# Reading an Acidic Rim and a Greasy Groove: A Helical Binder on a Nucleotidyltransferase Domain

The target is a polymerase nucleotidyl transferase domain-containing protein from a Syntrophomonadaceae bacterium, possibly only one domain of it. The binder is a minibinder of 77 residues. Structures and outcomes alike were computed by a prediction model, not measured, and real binding may differ.

Target sequence: MAIEHVNTLSEKLLHRFDPVMVLLFGSYAKGNNHMDSGVDLCLVVEAETPEIRQQLEYEIEHFLYSEEDILPVDVIVYSKQEWSENIGDPASFATHILKDGVVLYERQ

Starting design: LSPLLQEGARVVLELLEETGGDYTAADVRAAANAVIDRHFAENGAPPEERQEMMKEDMFKGMLMLARQLRRERRAAQ

In silico complex, binder last:
Amino acid sequence: MAIEHVNTLSEKLLHRFDPVMVLLFGSYAKGNNHMDSGVDLCLVVEAETPEIRQQLEYEIEHFLYSEEDILPVDVIVYSKQEWSENIGDPASFATHILKDGVVLYERQ
Amino acid sequence: LSPLLQEGARVVLELLEETGGDYTAADVRAAANAVIDRHFAENGAPPEERQEMMKEDMFKGMLMLARQLRRERRAAQ
């Protein structure tokens, strides 16, 4: 049920926002979720400026908030540039997501 | 998980607990940046362009980790 809901949510995000990548991380990615654990999603998006990425992040958050929702969902959004520059740094959160997460979608 | 992310998540968690959830994004960003700037002062700062990228990544990570910890505490009560 929960994994099927996550996949459905990912498909909605793909259609609405056309991200470059969607990753699941946190307790759900590890299979160690609790009764009120949130679903943690990471989206990598096309955004030419930080301001455009911030606007997309706002829209994505509102979309997810407006979903009538079996599970709480948190999202973090990177532009392609932000993602690529941070995943080379072993201290970054992006590297943590990539190492421990599950790629649900990646654009070819 | 890096020590910087762990320290920052703890600091942000304290902010979330102190405000009872009545915080702004600016409040969280200021708390996160203070931790990051102390790290830079102690260990050397990267070029300013890279500092901004790191601050954005770390702010997001620290907040998300803090929210997860807060949810887990409330579930355990």

The site poses a mixed chemical problem. Its greasy part includes the target's F25, V75, I76 and F93. Around this lie many acids, among them D36, D40, D74, E82, E85 and D89, with one basic residue, R53, in their midst. The stretch from A91 to A94 also offers backbone groups for hydrogen bonding. A binder must cover the grease, answer the charges and satisfy the polar groups, all with one surface.

The starting design met the site mostly with its third helix. There, binder D57 hydrogen-bonded to target Y78 and to the backbone of F93 and A94, M64 covered the greasy part, and R50, E56 and R71 formed salt bridges. L1, S2 and L5, near the start of the chain, touched the target between A91 and H96. This was the first working design, the one each swap was judged against until another replaced it.

## Step 1: L5F, R29I and D57S

This step changed L5 on the first helix, R29 on the second and D57 on the third. The variant was far less likely to bind, by the model, so the working design stayed. L5 had packed on target F93, R29 had touched nothing steadily, and D57 had held Y78 and the backbone of F93 and A94. The model could not place the variant with confidence, so its new contacts cannot be read. Serine is polar but uncharged, and losing the acid may have hurt, though three swaps came together.

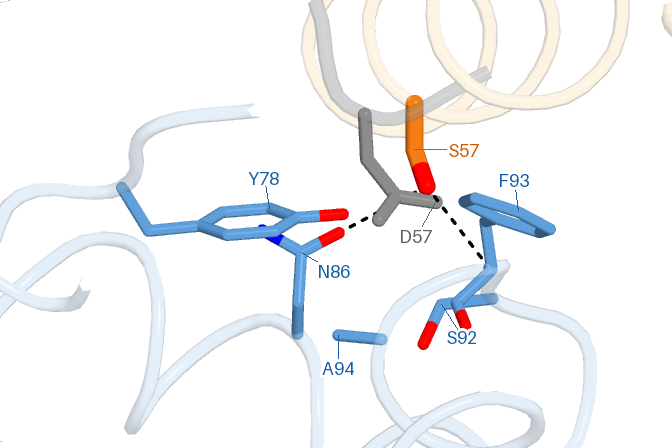
Close-up of D57S, with the old side chain in gray, the new one in orange and target residues Y78, N86, S92, F93 and A94 in blue. In every panel, a dashed line is a polar contact in that particular model; some don't hold up in repeat predictions, and the text doesn't count them.

## Step 2: R50Q, K60E and R71W

Three basic residues of the third helix were replaced at once. The result was far inferior by the score, and the working design was kept. R50 had paired with target D89 and hydrogen-bonded to N86, R71 had paired with D74, and K60 had packed on I76 despite lying near the like-charged R53. No reliable placement emerged for the variant. Removing three positive charges from a binder facing so many acids probably weakened the attraction, but the step cannot say which loss mattered most.

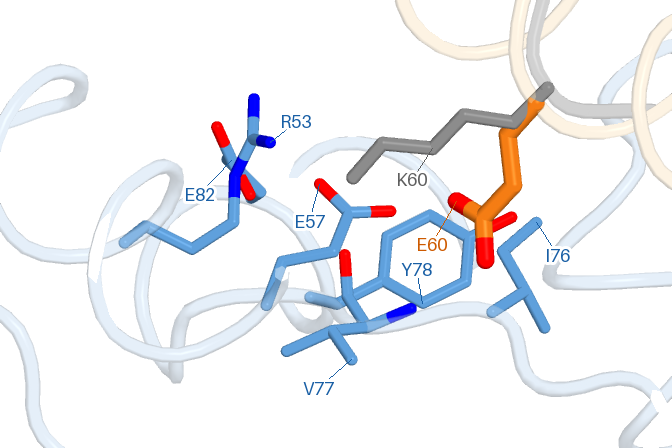
Close-up of K60E, with the variant laid onto the earlier design's pose and target residues R53, E57, I76, V77, Y78 and E82 drawn.

## Step 3: L65V

Here a single swap trimmed a leucine on the third helix to valine. It was predicted to bind about as well as before, and the working design did not change. L65 had packed on target F93, and V65 did the same, while binder L1 also came to rest on F93. Both side chains are greasy, which probably explains why the contact survived the loss of a little bulk.

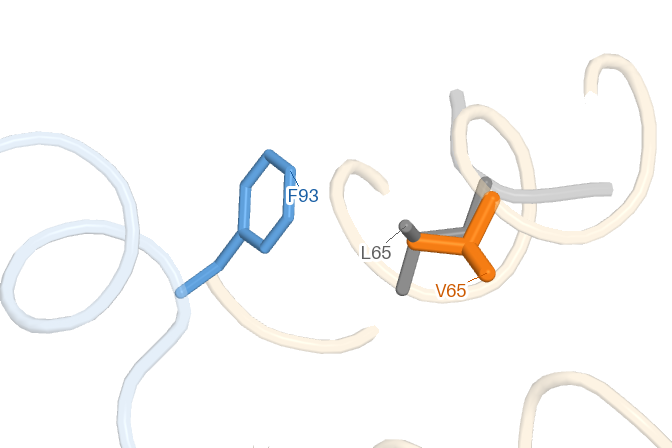
Close-up of L65V beside target residue F93.

## Step 4: L1N, D57N and M64L

This step altered the first residue of the chain and two positions on the third helix. It was predicted to bind far more weakly, so the working design remained. L1 had packed on target H96, D57 had made its hydrogen bonds to Y78 and the 93–94 backbone, and M64 had covered F25, D74, V75, I76 and F93. The model gave no trustworthy pose to compare. Asparagine is close to aspartate in size but has no charge, so the missing charge is one plausible cause among the three swaps.

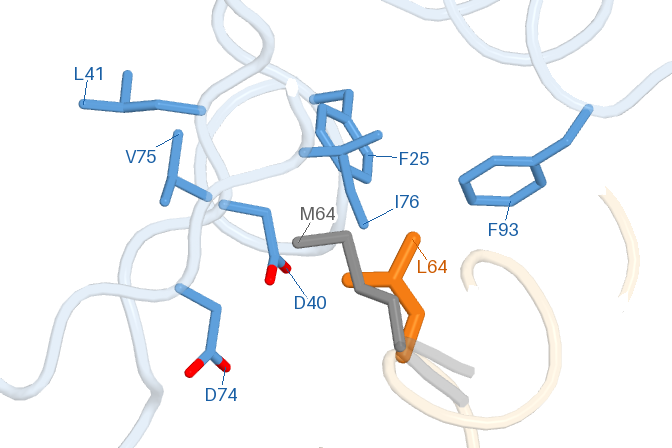
Close-up of M64L, with target residues F25, D40, L41, D74, V75, I76 and F93 drawn.

## Step 5: L1F, D57V and K60Q

Positions 1 and 57 became greasy, and the lysine at 60 lost its charge. By the model, this variant was far less likely to bind, and it was set aside. The binder was placed differently on the target: F1 and V57 had no steady partners, and Q60 only grazed target P72. Gone were L1's contact with H96, D57's hydrogen bonds and K60's packing on I76. Valine cannot form the hydrogen bonds that the aspartate side chain made, which may have helped to unseat the binder.

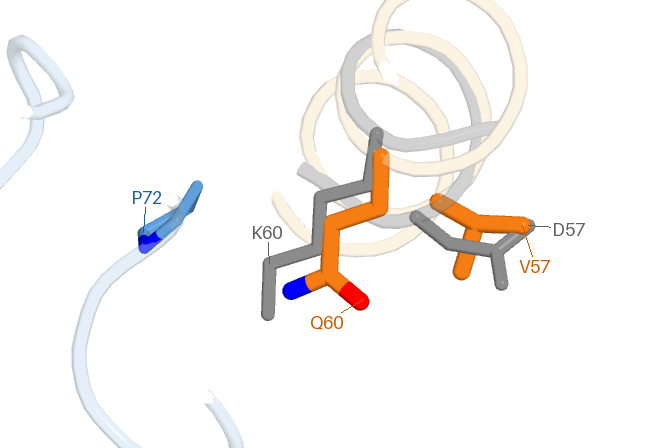
Close-up of D57V and K60Q, with the old binder laid onto the new pose and target residue P72 drawn.

## Step 6: R50H, D57T and M58L

All three swaps fell on the third helix. The variant was far inferior by the score, leaving the working design in place. R50 had bridged to target D89, D57 had bonded to Y78 and the backbone of F93 and A94, and M58 had packed on A91. Once more the variant's pose was too uncertain to interpret. Threonine keeps a hydroxyl but not the acid's charge, a likely handicap, although the other two swaps may share the blame.

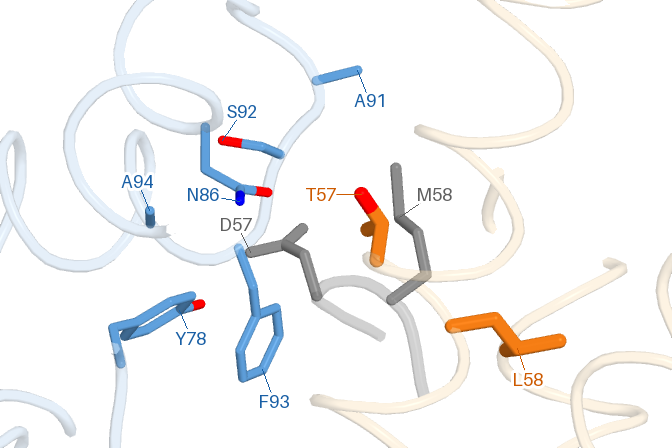
Close-up of D57T and M58L, with target residues Y78, N86, A91, S92, F93 and A94 drawn.

## Step 7: P47S, K60Y and M64Y

A loop proline became serine, and two tyrosines entered the third helix. This variant was predicted to bind better and became the working design. Position 47 touched nothing steadily before or after. Y60 packed on target I76, V77, Y78 and F93, and its side chain hydrogen-bonded to R53, E57 and the backbone of V77. Y64 packed on F25, G26, D40 and F93, giving up M64's contacts with D74, V75 and I76. Tyrosine joins an aromatic ring to a polar hydroxyl, which may suit a site that mixes grease with polar groups, but the gain belongs to the three swaps together.

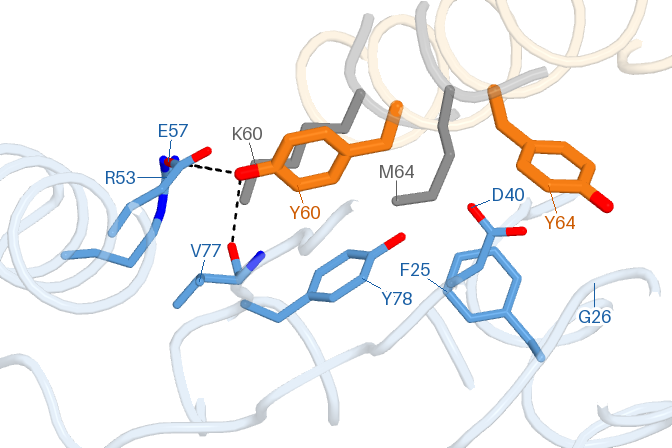
Close-up of K60Y and M64Y, with target residues F25, G26, D40, R53, E57, V77 and Y78 drawn.

## Step 8: E49L, E56D and Y60W

These swaps removed one acid, shortened another and enlarged an aromatic ring. The model judged the variant less likely to bind, so the tyrosine-bearing working design was kept. E49 had hydrogen-bonded to target Q81, but L49 had no steady partner. D56 kept the salt bridge with R53 and came near the like-charged E82. W60 packed on D74, V75 and I76 and bonded to the backbone of V75, but lost Y60's bonds to R53, E57 and V77. Leucine's inability to hydrogen-bond through its side chain may account for part of the loss.

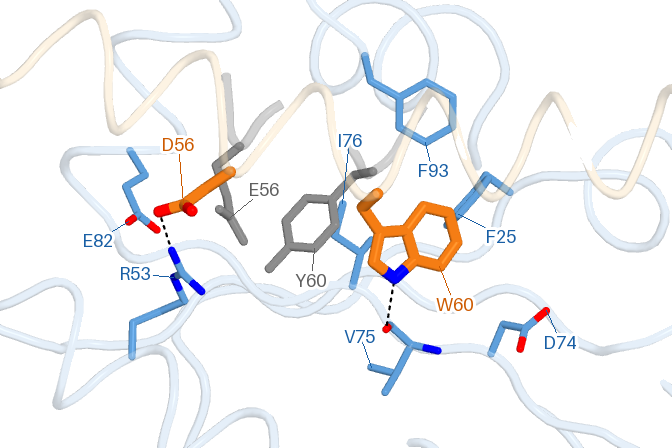
Close-up of Y60W and E56D, with target residues F25, R53, D74, V75, I76, E82 and F93 drawn.

## Step 9: S2L, M54L and D57W

Each of these positions received a greasy residue. The variant was predicted to bind far more weakly and was not carried forward. S2 had packed on target A91, M54 had lain at the edge of N86 and D89, and D57 had kept its bonds to Y78 and the 93–94 backbone. The model settled on no dependable arrangement for the replacements. Tryptophan is much bulkier than aspartate and uncharged, so it was probably a poor fit in that polar spot.

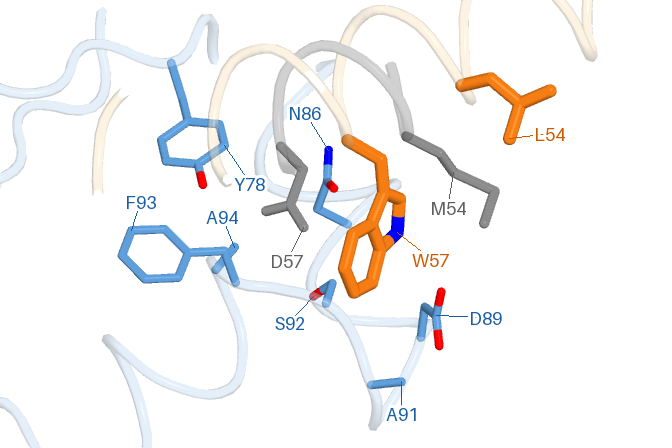
Close-up of D57W and M54L, with target residues Y78, N86, D89, A91, S92, F93 and A94 drawn.

## Step 10: D57R

This time the acid at position 57 was changed alone, to a base. The swap was far inferior by the score, and the working design stood. D57 had bonded to target Y78 and the backbone of F93 and A94 while packing on N86, S92 and F93. R57 could not be placed confidently. With no other swap involved, the predicted loss can be assigned to this one, and the reversed charge and greater bulk are its likely causes.

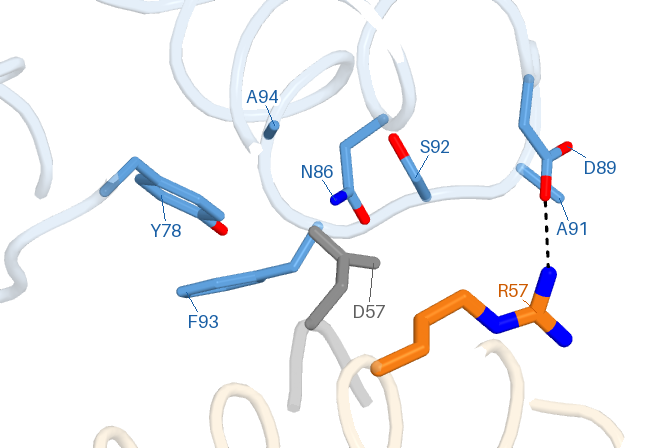
Close-up of D57R, with target residues Y78, N86, D89, A91, S92, F93 and A94 drawn.

## Step 11: M54E

A single acid replaced methionine on the third helix. It was predicted to bind far worse, and the previous design was retained. M54 had made only slight contact with target N86 and D89, and E54 just grazed N86. The larger change was nearby: binder R50 lost its links to N86 and D89 and paired with E85 instead, while L5 let go of A91. Another negative charge beside an acidic patch was probably unwelcome.

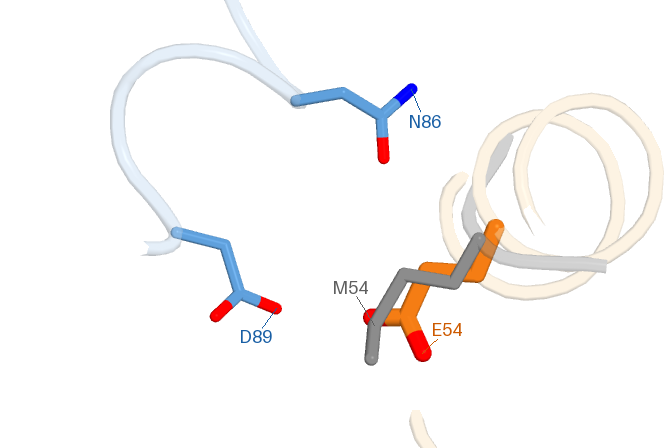
Close-up of M54E, with target residues N86 and D89 drawn.

## Step 12: E56K, Y64L and R71N

One swap reversed a charge, one removed an aromatic ring and one removed a base. By the model, the variant was far less likely to bind, and the working design was unchanged. E56 had paired with target R53, Y64 had packed on F25, G26, D40 and F93, and R71 had bridged to D40 and D74. Their replacements had no reliable pose. Lysine would put like charge opposite R53, and this may be one source of the failure, though the swaps cannot be separated.

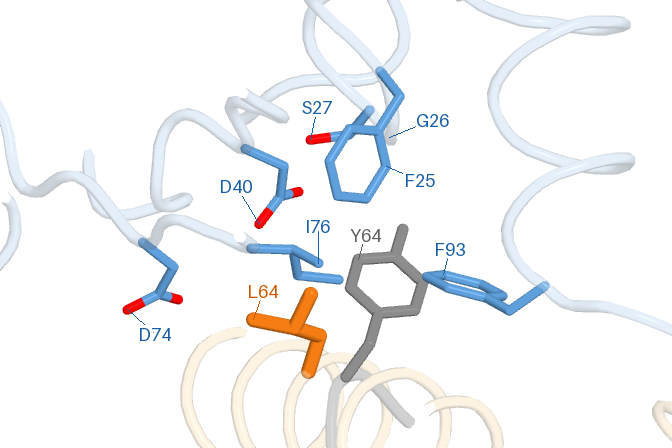
Close-up of Y64L, with target residues F25, G26, S27, D40, D74, I76 and F93 drawn.

## Step 13: D57I

Position 57 was again changed alone, now to a greasy residue. The variant was predicted to bind far more weakly, so D57 stayed. The aspartate's bonds to target Y78 and the backbone of F93 and A94 were again at stake, and the model offered no firm pose for I57. Isoleucine's side chain can neither carry charge nor hydrogen-bond, the likeliest reason for the loss.

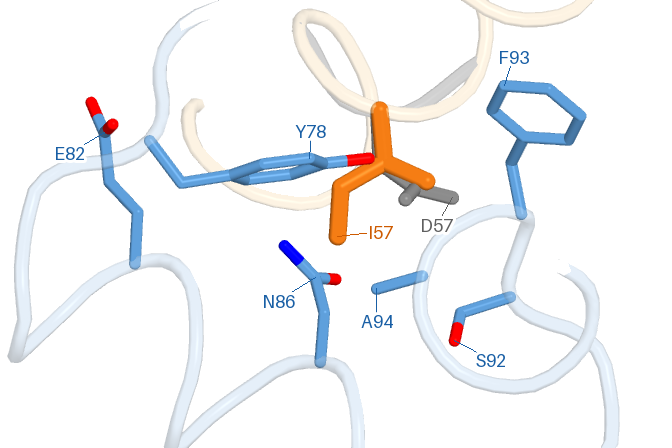
Close-up of D57I, with the variant laid onto the earlier design's pose and target residues Y78, E82, N86, S92, F93 and A94 drawn.

## Step 14: Y60K

This lone swap returned position 60 to the lysine of the starting design. It was superior by the score and became the new working design, which now differed from the start only by P47S and M64Y. K60 packed on target I76 and Y78 and kept a side-chain hydrogen bond to the backbone of V77. It gave up Y60's bonds to R53 and E57 and lay near the like-charged R53. Elsewhere, Y64 gained a hydrogen bond to D40. The local contacts do not clearly explain the predicted gain.

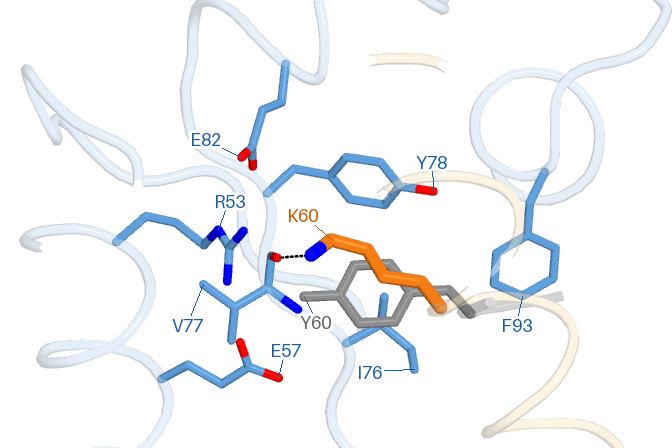
Close-up of Y60K, with target residues R53, E57, I76, V77, Y78, E82 and F93 drawn.

## Step 15: M53L, Y64S and E72R

Three positions along the third helix changed together. The variant was predicted to bind more tightly, and it became the working design. L53 packed on target E82 and E85, and its backbone hydrogen-bonded to N86. The small S64 still packed on F25, I76 and F93 but lost Y64's contacts with D40 and D74. R72, replacing an acid without steady contacts, skimmed S27, M35 and D36, while binder Q68 packed on D40 and R71 gained a salt bridge with D36. Trading an acid for a base near these target acids probably helped, though the credit remains shared.

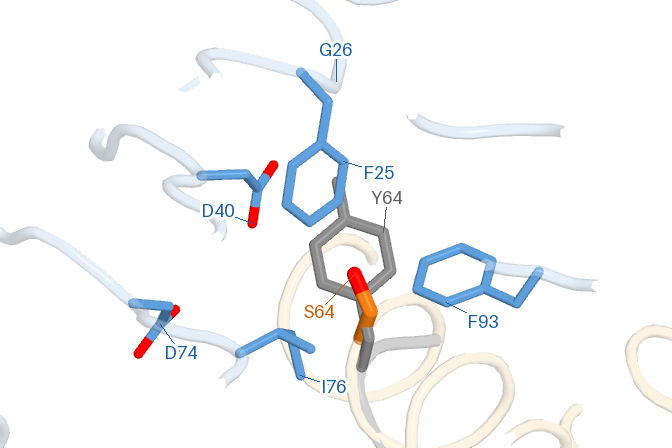
Close-up of Y64S, with target residues F25, G26, D40, D74, I76 and F93 drawn.

## Step 16: S2M, E56D and K60F

Two polar residues became greasy, and a glutamate was shortened. The outcome was far inferior by the score, so the working design held. S2 had packed on target A91 and bonded to its backbone, E56 had paired with R53, and K60 had bonded to the backbone of V77. The variant could not be positioned with any assurance. Neither methionine nor phenylalanine has a side chain suited to replacing those hydrogen bonds, which may explain part of the result.

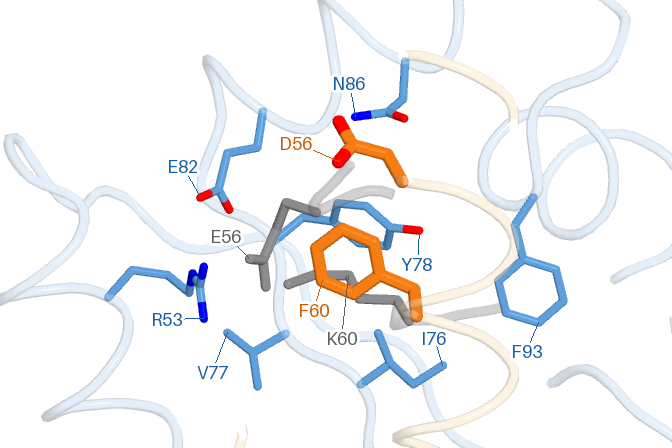
Close-up of K60F and E56D, with target residues R53, I76, V77, Y78, E82, N86 and F93 drawn.

## Step 17: L5F, R50K and E56Q

The last swaps enlarged a greasy side chain, exchanged one base for another and neutralized an acid. The variant was predicted to bind far worse and was not adopted. F5 kept target F93 but lost A91 and S92. K50 only brushed D89, and Q56 only brushed R53, where salt bridges had been. Hydrogen bonds made by binder S2, E49 and K60 also disappeared. Glutamine's lack of charge probably weakened the pairing with R53, but no single swap can be blamed.

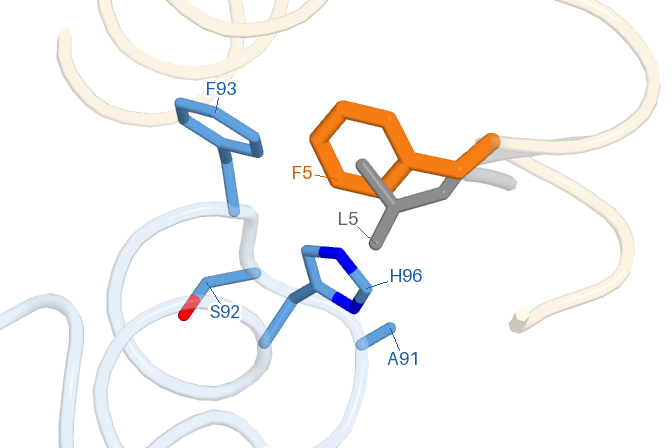
Close-up of L5F, with target residues A91, S92, F93 and H96 drawn.

## The final design

The working design from step 15 was the overall best, and the model ranked it far above the start. It carried four net swaps: P47S, M53L, M64S and E72R.

Final design: LSPLLQEGARVVLELLEETGGDYTAADVRAAANAVIDRHFAENGAPSEERQELMKEDMFKGMLSLARQLRRRRRAAQ

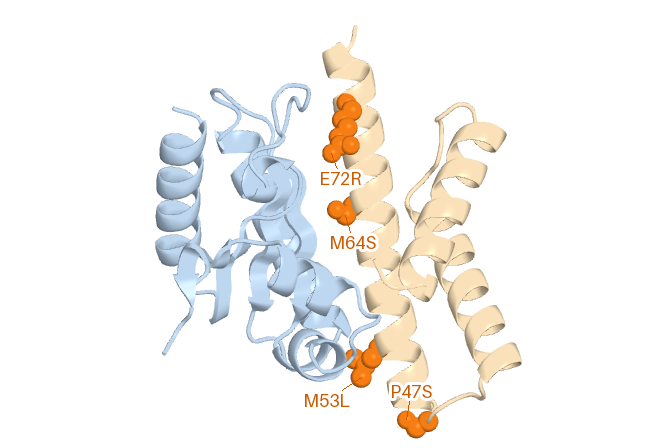
The whole final complex, with the target in pale blue, the binder in pale orange and the side chains that differ from the start as orange spheres.

## What this target wants from a binder

The predictions favor, above all, an aspartate at binder position 57, where it can bond to target Y78 and the backbone of F93 and A94. All seven replacements tried there fared far worse. Arginine and isoleucine did so alone; the others came with further swaps.

Around that anchor, the predictions favor matching charge with opposite charge. Arginines at 50 and 71 face target acids, and glutamate at 56 faces R53. Every variant that changed one of these lost ground, but always in company, so their separate worth is unproven. A new acid at position 54 is best avoided, since M54E failed alone.

At position 60, lysine was favored over tyrosine in a direct comparison, despite its nearness to R53. The other residues tried there also did poorly, though only in combinations. Position 64 is less settled: tyrosine and then serine appeared in improved designs, while leucine appeared only in failed ones, each time alongside other swaps.

Near the start of the chain, the predictions are consistent with a small polar residue at 2 and leucine at 5, but neither was tested alone. Position 65 needs only a modest greasy side chain, as leucine and valine scored about the same. For a new binder, the safest course is to keep D57, cover F25, I76 and F93, set bases against the acidic rim, and avoid placing grease where a side chain must hydrogen-bond.